Side-chain edits to a minibinder against a thioredoxin domain-containing protein

The binder covered a loop-rich surface around the Trp-Cys-Lys-Pro-Cys segment of a thioredoxin domain-containing protein from Gammaproteobacteria. All structures and binding outcomes reported here were computed, and none was measured.

Target sequence: MKHSISIIFLTLFLFSHSYAAFNQAPEINLPGTDGKVSLEQYKGKVIYLDFWASWCKPCKISFPWLHDIKQRYADQGFEIIAISLDNERKLADEFLAKMDVNFTVAFDESGKSASAYKLKGMPSSYLIGRDGKVYASHIGFREKDKAKLEQVIRDLLNK

Starting binder, 87 residues: DDDEYTQIYWMVYKASQIVREIEKNDDKKLKKDLKKEFKKLLKAMKKLKDDEDDEETFKKIIKALKKFVKVLKKYGLDDLIEELFAN

Folding the sequences together gives this model.
């Protein structure tokens, strides 16, 4: 137990120094499919924040996996917030109509949330711990990324 | 290994930001012309297939992006063209 705690602390310390970080995840306040969506609503949960767009093929490929991990981890305090960056809500709605979505969806037509997160690629995802801090970010989505992202999710859930 | 495709998703996102920025502009014809070419670019993007040999669709995407840039040039928006190609 003591050695496990020391390893985790050292890893988090080195990780924190290696990244230009959001200590606190930038807040969102966006329209969603069922009303307003904010990070405050999910305080205490591990959050997978996903920036996507209807024209983004890797984003479409990721959605079945997001459905699966939401299903598997929701009972442990895991939530997914998928933020559309489409300029027009209609384009996002057309995309969503073809998908089986079991997670939270929000719409950022203005792009203000994307700017606050300082996106550097498309798609982009952020892993937010129960304390509201960003612990990881990822650009793109490929099959080989699933295992790494899921391991970070599990680690954050077990903190 | 897919740097060109990765860059195109990023460039299309930046084009979307330019469209958002232009909504603040008073020139209605500029906004209409640019949004028209952006919608064509998005239509081309949605045709992109999963396989690595989708070179023909990629060329169509580049052609649509060039038409988007041509609108920016027509209205003297060289600063926005620089933003589009910035890393």
């Amino acid at each position: 137990m003591k050695h496990s705690i020391s390893i985790i602390f050292l890893t988090l310390f080195l990780f924190s120094h290696s990244y230009a970080a959001f200590n606190q995840a930038p807040e969102i306040n966006l329209p969603g499919t069922d009303g307003k969506v904010s990070l405050e609503q999910y305080k205490g949960k591990v959050i997978y924040l996903d920036f996507w767009a209807s024209w983004c093929k890797p984003c479409k490929i990721s959605f079945p996996w997001l459905h699966d991990i939401k299903q598997r981890y929701a009972d442990q305090g895991f939530e997914i917030i998928a933020i559309s960056l489409d300029n027009e809500r209609k384009l996002a709605d057309e995309f969503l109509a073809k998908m089986d979505v079991n997670f939270t969806v929000a719409f950022d037509e203005s792009g203000k949330s994307a700017s606050a997160y300082k996106l550097k690629g498309m798609p982009s995802s952020y892993l937010i711990g129960r304390d509201g801090k960003v612990y990881a970010s990822h650009i793109g989505f490929r099959e080989k990324d699933k295992a790494k992202l899921e391991q970070v999710i599990r680690d954050l859930l077990n903190k | 290994d897919d740097d060109e495709y990765t860059q195109i998703y990023w460039m299309v996102y930046k084009a979307s930001q330019i469209v958002r920025e232009i909504e603040k502009n008073d020139d209605k014809k500029l906004k209409k012309d640019l949004k028209k070419e952006f919608k064509k670019l998005l239509k081309a993007m949605k045709k992109l297939k999963d396989d690595e040999d989708d070179e023909e669709t990629f060329k169509k995407i580049i052609k649509a992006l060039k038409k988007f840039v041509k609108v920016l040039k027509k209205y003297g928006l060289d600063d926005l063209i620089e933003e589009l190609f910035a890393n």

In the starting model, the binder's first helix lay across target Trp55, Cys56 and Pro58 and reached the loops bearing Leu85, Asn87, Glu109 to Gly111, and Leu119 to Met122. Its second helix met target Ser54, Trp55 and Lys57. Each variant was made from the reference, meaning the leading design at that point, and compared with it. Edits always name binder residues.

1. Tyr9Trp, Leu42Arg and Asp50Gln together were predicted to diminish binding sharply. In the first helix, Trp9 kept the tyrosine's contacts and added target Lys57. In the second, Arg42 placed a charge beside target Trp55 and Leu91, while Gln50 gave up the salt bridge to target Lys57 and rested against Pro58. Binder Met45 also left target Trp55. Poorer nonpolar cover and the lost charge pair were plausible causes, but could not be separated.

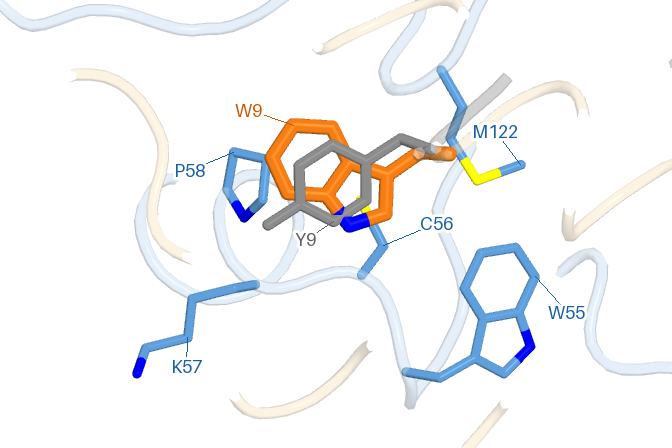
Tyr9Trp beside target Trp55, Cys56, Lys57, Pro58 and Met122, with the old side chain gray, the new one orange and target residues blue. The close-ups each come from a single predicted structure, whose polar contacts are dashed; a bond that most other predictions lack is treated as absent in the text.

2. Leu48His was predicted to be tolerated, with no clear gain, and the reference was kept. This second-helix leucine had only grazed target Lys57, and the histidine found no lasting partner. Elsewhere, binder Arg20 lost its hydrogen bonds to target Leu85 and Asn87, while binder Gln17 gained one to the backbone of target Glu109.

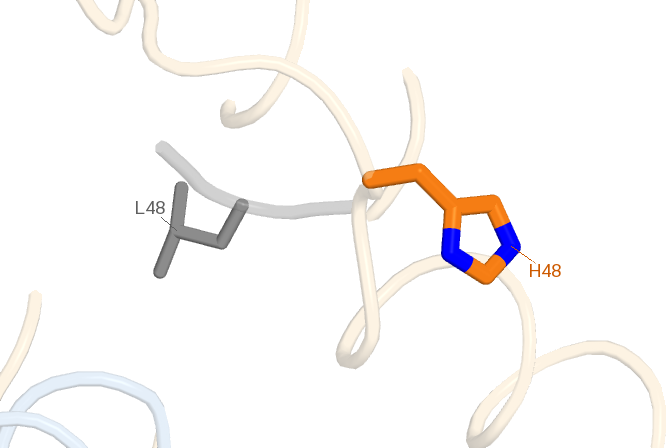
Leu48His, with the old binder laid onto the new pose and no target residue close enough to be drawn.

3. Val12Tyr, Arg20Leu and Leu42Gln came out far behind in the prediction. Tyr12 still touched target Trp55, but Gln42 did not, and binder Met45 and Lys46 lost that ring too. Leu20, in the first helix, stayed against target Asn87 and Ser110 without the arginine's hydrogen bonds. A bulkier residue at 12 and a polar one at 42 may have disrupted the fit around the tryptophan, though no edit was isolated.

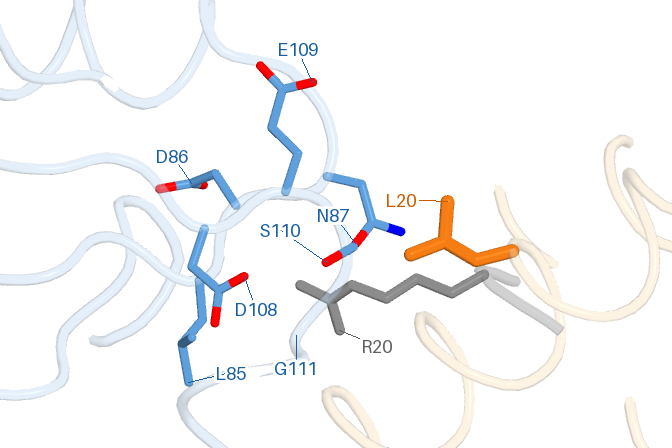
Arg20Leu beside target Leu85, Asn87, Glu109, Ser110 and Gly111.

4. With Leu42Tyr alone, the binder was predicted to bind more weakly. The tyrosine retained the leucine's contact with target Trp55, reached Leu91 and hydrogen-bonded to Ser54, so the local contacts did not explain the decline. Binder Arg20 lost hydrogen bonds, but it had done so without penalty in variant 2. Position 42 may simply suit a compact, nonpolar side chain.

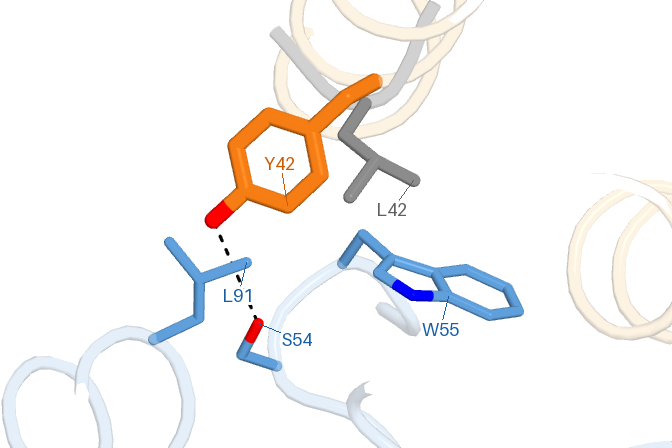
Leu42Tyr beside target Ser54, Trp55 and Leu91.

5. The first-helix edits Trp10Phe, Gln17Phe and Arg20Glu were computed to be strongly unfavorable. Phe10 covered target Leu119 to Gly121 as the tryptophan had, and position 17 remained peripheral. Glu20 lost the arginine's hydrogen bonds and only brushed target Asn87 and Glu109, while binder Ser16 lost its backbone hydrogen bond to that asparagine. Repulsion between the two glutamates may have contributed.

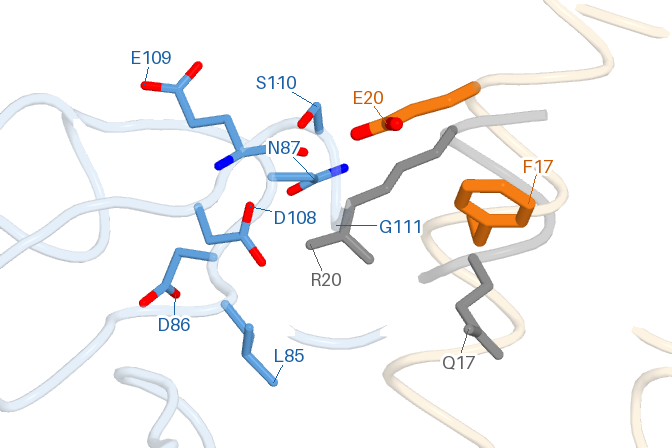
Arg20Glu and Gln17Phe near target Leu85, Asn87, Asp108, Glu109 and Ser110.

6. Trp10Asn, Arg20Tyr and Asp50Met were predicted to be highly damaging. Asn10 hydrogen-bonded to the backbone of target Met122 but no longer covered Leu119 or Lys120. Tyr20 preserved much of the arginine's network, and Met50 exchanged the salt bridge to target Lys57 for contact with Lys57, Pro58 and Ile61. The binder settled in a different position, with its Tyr13 and Lys46 off target Trp55. Losing the broad ring at position 10 was one possible cause.

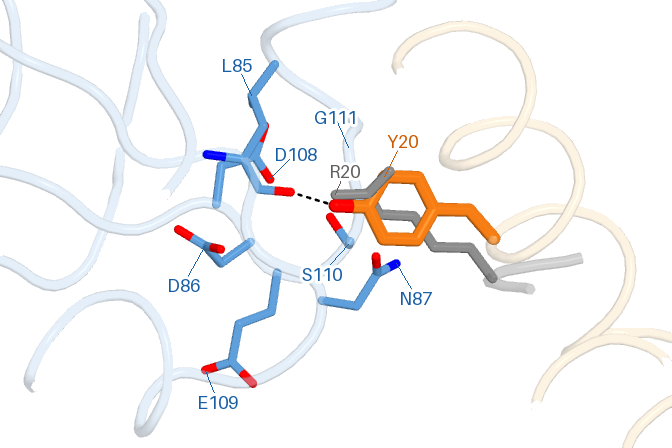
Arg20Tyr beside target Leu85, Asn87, Glu109, Ser110 and Gly111.

7. Thr6Ile, Tyr9Arg and Arg20Leu were predicted to boost binding, and this variant became the reference. Ile6, in the first helix, reached target Ile139 and Gly140, where the threonine had made no stable contact. Arg9 kept the tyrosine's contacts with target Trp55, Cys56, Pro58 and Met122 and added a hydrogen bond to the Met122 backbone. Arginine can do both because a long hydrocarbon stem carries its hydrogen-bond donors. Leu20 retained only target Asn87, while binder Asp1 gained hydrogen bonds to target Phe141 and Arg142. The gain belonged to the combination, but indicated that the Arg20 network was dispensable here.

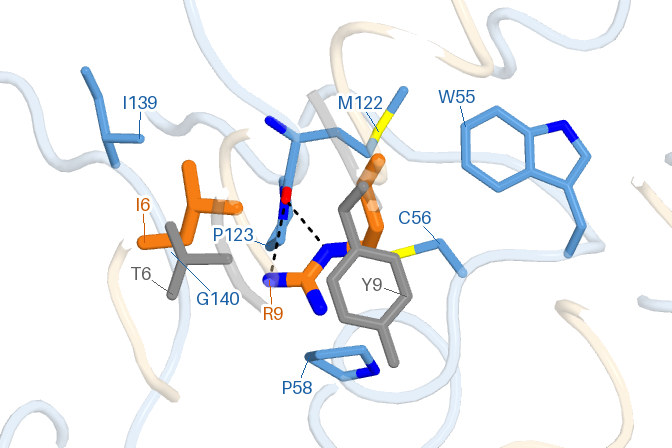
Tyr9Arg and Thr6Ile with target Trp55, Cys56, Pro58, Met122, Ile139 and Gly140.

8. Tyr13Asp was computed to be severely unfavorable. This first-helix tyrosine had lain against target Trp55 and Leu85, and with aspartate no reliable binding arrangement emerged, so new contacts could not be assigned. A short, charged side chain presumably left this nonpolar patch uncovered and was costly to bury.

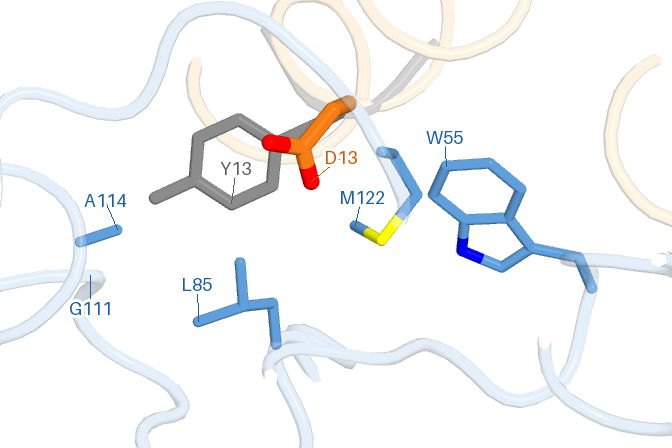
Tyr13Asp, with the variant laid onto the earlier design's pose, near target Trp55, Leu85, Ala114 and Met122.

9. Lys46Leu came out behind in the prediction. Both side chains touched target Trp55 from the second helix, and binder Tyr13 gained a contact with target Met122, so the contacts offered no clear explanation. Greater hydrophobicity beside the tryptophan was evidently not enough.

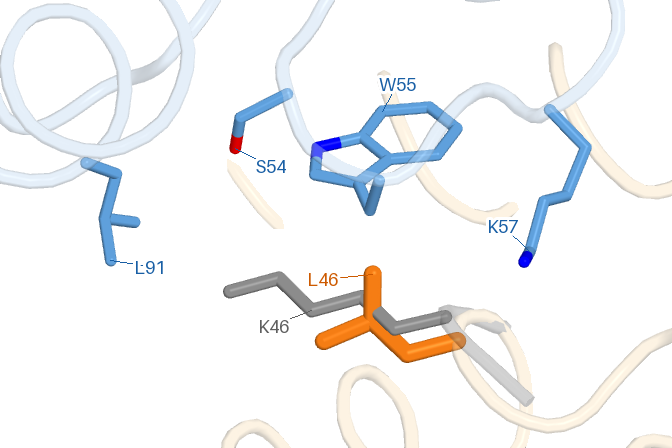
Lys46Leu near target Ser54, Trp55, Lys57 and Leu91.

10. The variant carrying Ile6Gln, Phe38Ala and Lys46Tyr was predicted to bind much more weakly. Gln6 left target Ile139 and Gly140 for Pro58, and Ala38 lost the phenylalanine's marginal contact with target Asn87. Tyr46 stayed on target Trp55, hydrogen-bonded to it and to Asp86, and reached Leu91. The binder moved, its Asp1 losing the bonds to target Phe141 and Arg142 and its Arg9 leaving target Cys56. Removing a large ring from the second helix might also have loosened the binder's own fold.

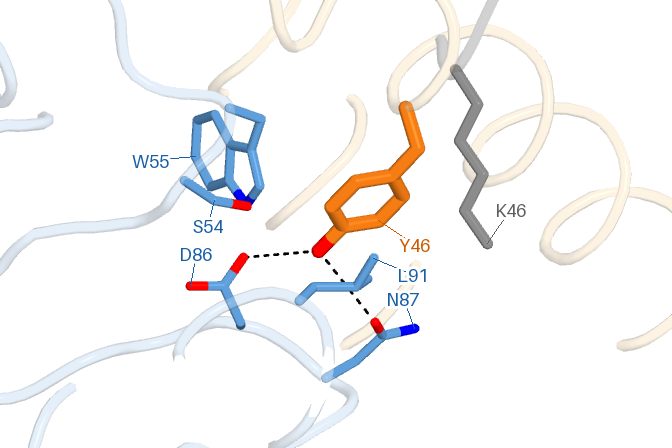
Lys46Tyr, with the old binder laid onto the new pose, near target Ser54, Trp55, Asp86, Asn87 and Leu91.

11. Lys49Leu was predicted to be advantageous and was carried into the new reference. The lysine, in the second helix, had only skimmed target Lys57. The leucine nestled against target Trp55, Cys56, Lys57, Lys60 and Phe95, and its backbone hydrogen-bonded to Lys60. It probably helped by filling a nonpolar recess and removing a positive charge near the target's lysines. The gain came even though binder Ile6 lost contact with target Ile139.

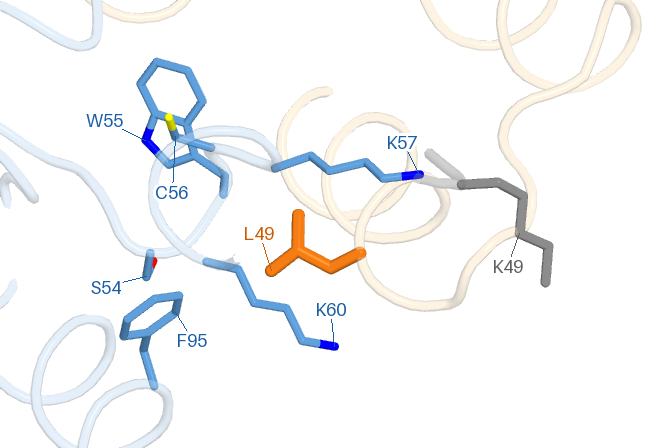
Lys49Leu, with the old binder laid onto the new pose, beside target Trp55, Cys56, Lys57, Lys60 and Phe95.

12. Met45Ala was predicted to diminish binding. The methionine had pressed against target Trp55 from the second helix, whereas alanine scarcely reached it. Binder Ile6 regained target Ile139, and binder Asp1 left target Pro58. The result suggested that position 45 needed enough nonpolar length to cover the ring.

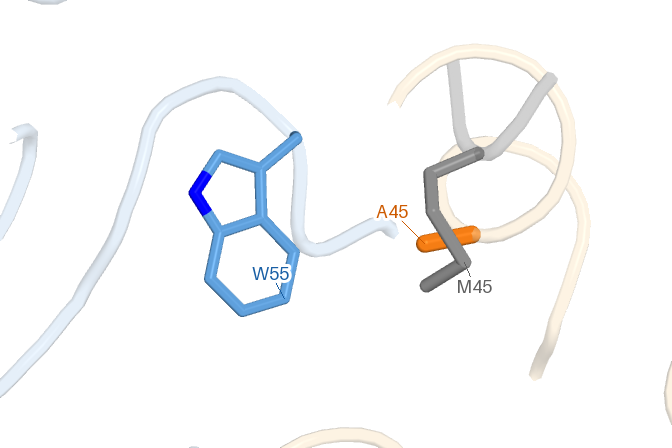
Met45Ala beside target Trp55.

13. Lys46Tyr, Leu48His and Thr57Asp left predicted binding essentially unchanged and were not retained. Tyr46 kept target Trp55 and hydrogen-bonded to Ser54. His48 touched target Lys57 but lacked the backbone hydrogen bond that Leu48 had by then formed to it. Binder position 57, in the third helix, made no sustained target contact as either residue. Binder Asp51 and Asp54 engaged target Lys57, while binder Leu49 lost target Lys60, so gains and losses may have cancelled.

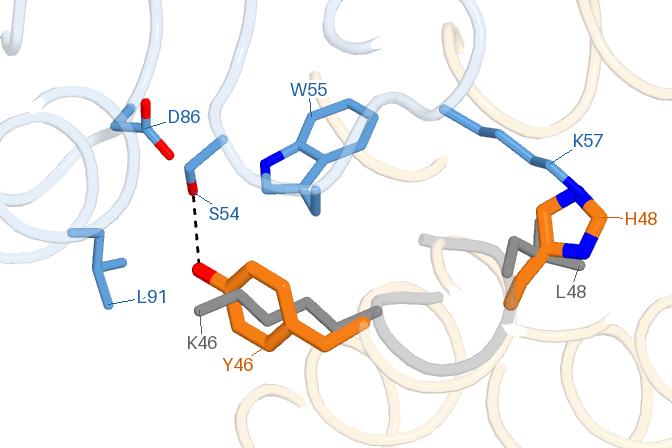
Lys46Tyr and Leu48His near target Ser54, Trp55, Lys57, Asp86 and Leu91.

14. Lys46Tyr alone was computed to be neutral, and the reference stood. The tyrosine again contacted target Trp55 and hydrogen-bonded to Ser54. Since lysine and tyrosine were accommodated but leucine had fared worse, this position may prefer a long side chain with a polar tip. The result also pointed toward the other edits in variant 10, although that variant had a different reference.

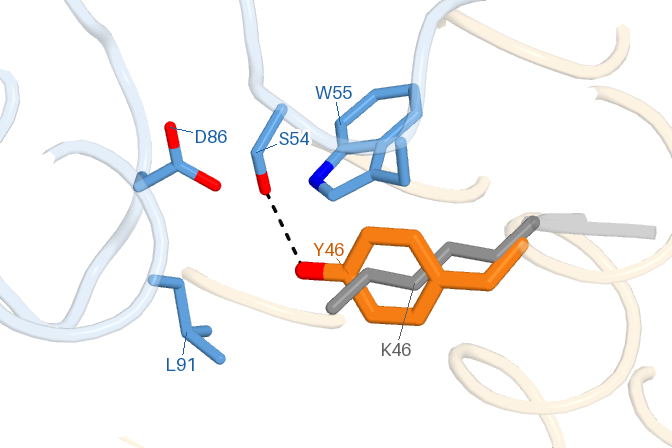
Lys46Tyr near target Ser54, Trp55, Asp86 and Leu91.

15. Asp51Ser came out level in the prediction and was not adopted. The aspartate, in the loop after the second helix, had made only glancing contact with target Lys57. Ser51 formed a backbone hydrogen bond to that lysine while binder Leu48 lost its own, an apparently even exchange. Binder Leu49 also left target Trp55 without a clear penalty.

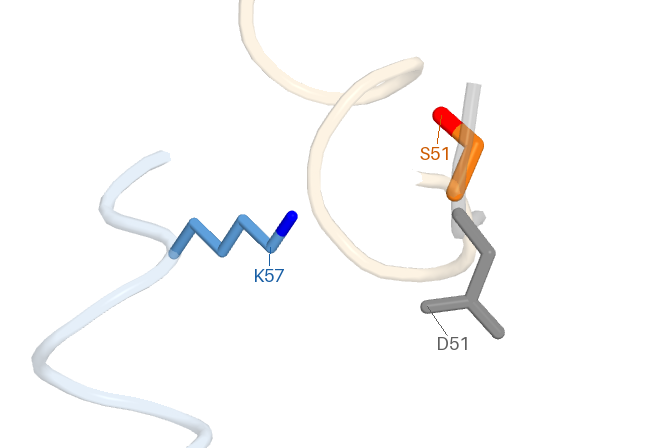
Asp51Ser beside target Lys57.

The best design overall was variant 11, which carried Thr6Ile, Tyr9Arg, Arg20Leu and Lys49Leu. It was predicted to bind more tightly than the starting binder, and its interface was modelled with confidence.

Final binder: DDDEYIQIRWMVYKASQIVLEIEKNDDKKLKKDLKKEFKKLLKAMKKLLDDEDDEETFKKIIKALKKFVKVLKKYGLDDLIEELFAN

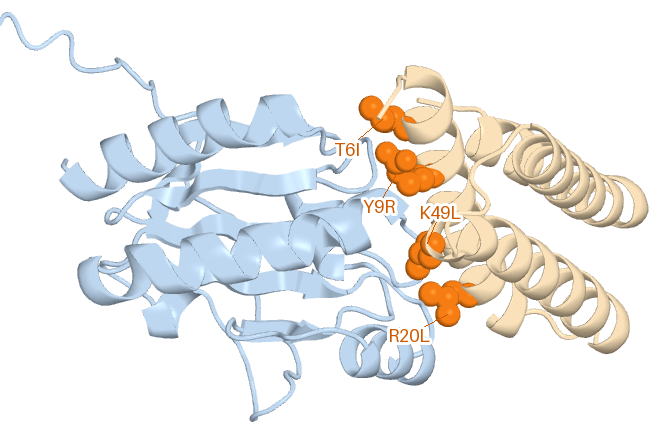
The final complex, with the target pale blue, the binder pale orange and side chains that differ from the start as orange spheres.

The predictions favored a binder that surrounded target Trp55, using Arg9, Val12 and Tyr13 from one helix and Leu42, Met45, Lys46 and Leu49 from the other. Single edits supported a large, uncharged residue such as tyrosine at binder position 13, leucine over tyrosine at 42, a long nonpolar side chain at 45, and lysine or tyrosine at 46. They also supported leucine at 49, facing target Phe95 and the nearby lysines. Evidence from combined edits was weaker, but was consistent with isoleucine at 6, arginine at 9 reaching the target Met122 backbone, tryptophan at 10 over target Leu119 to Gly121, and leucine at 20 beside target Asn87. Binder positions 48 and 51 tolerated the changes tried.

The predictions argued against aspartate at binder position 13, alanine at 45, leucine at 46 and, less certainly, polar residues at 42 or an acid at 20 near target Glu109. Extra hydrogen bonds around the rim did not by themselves improve predicted binding, whereas well-fitted nonpolar contact around the target's tryptophan was generally favored.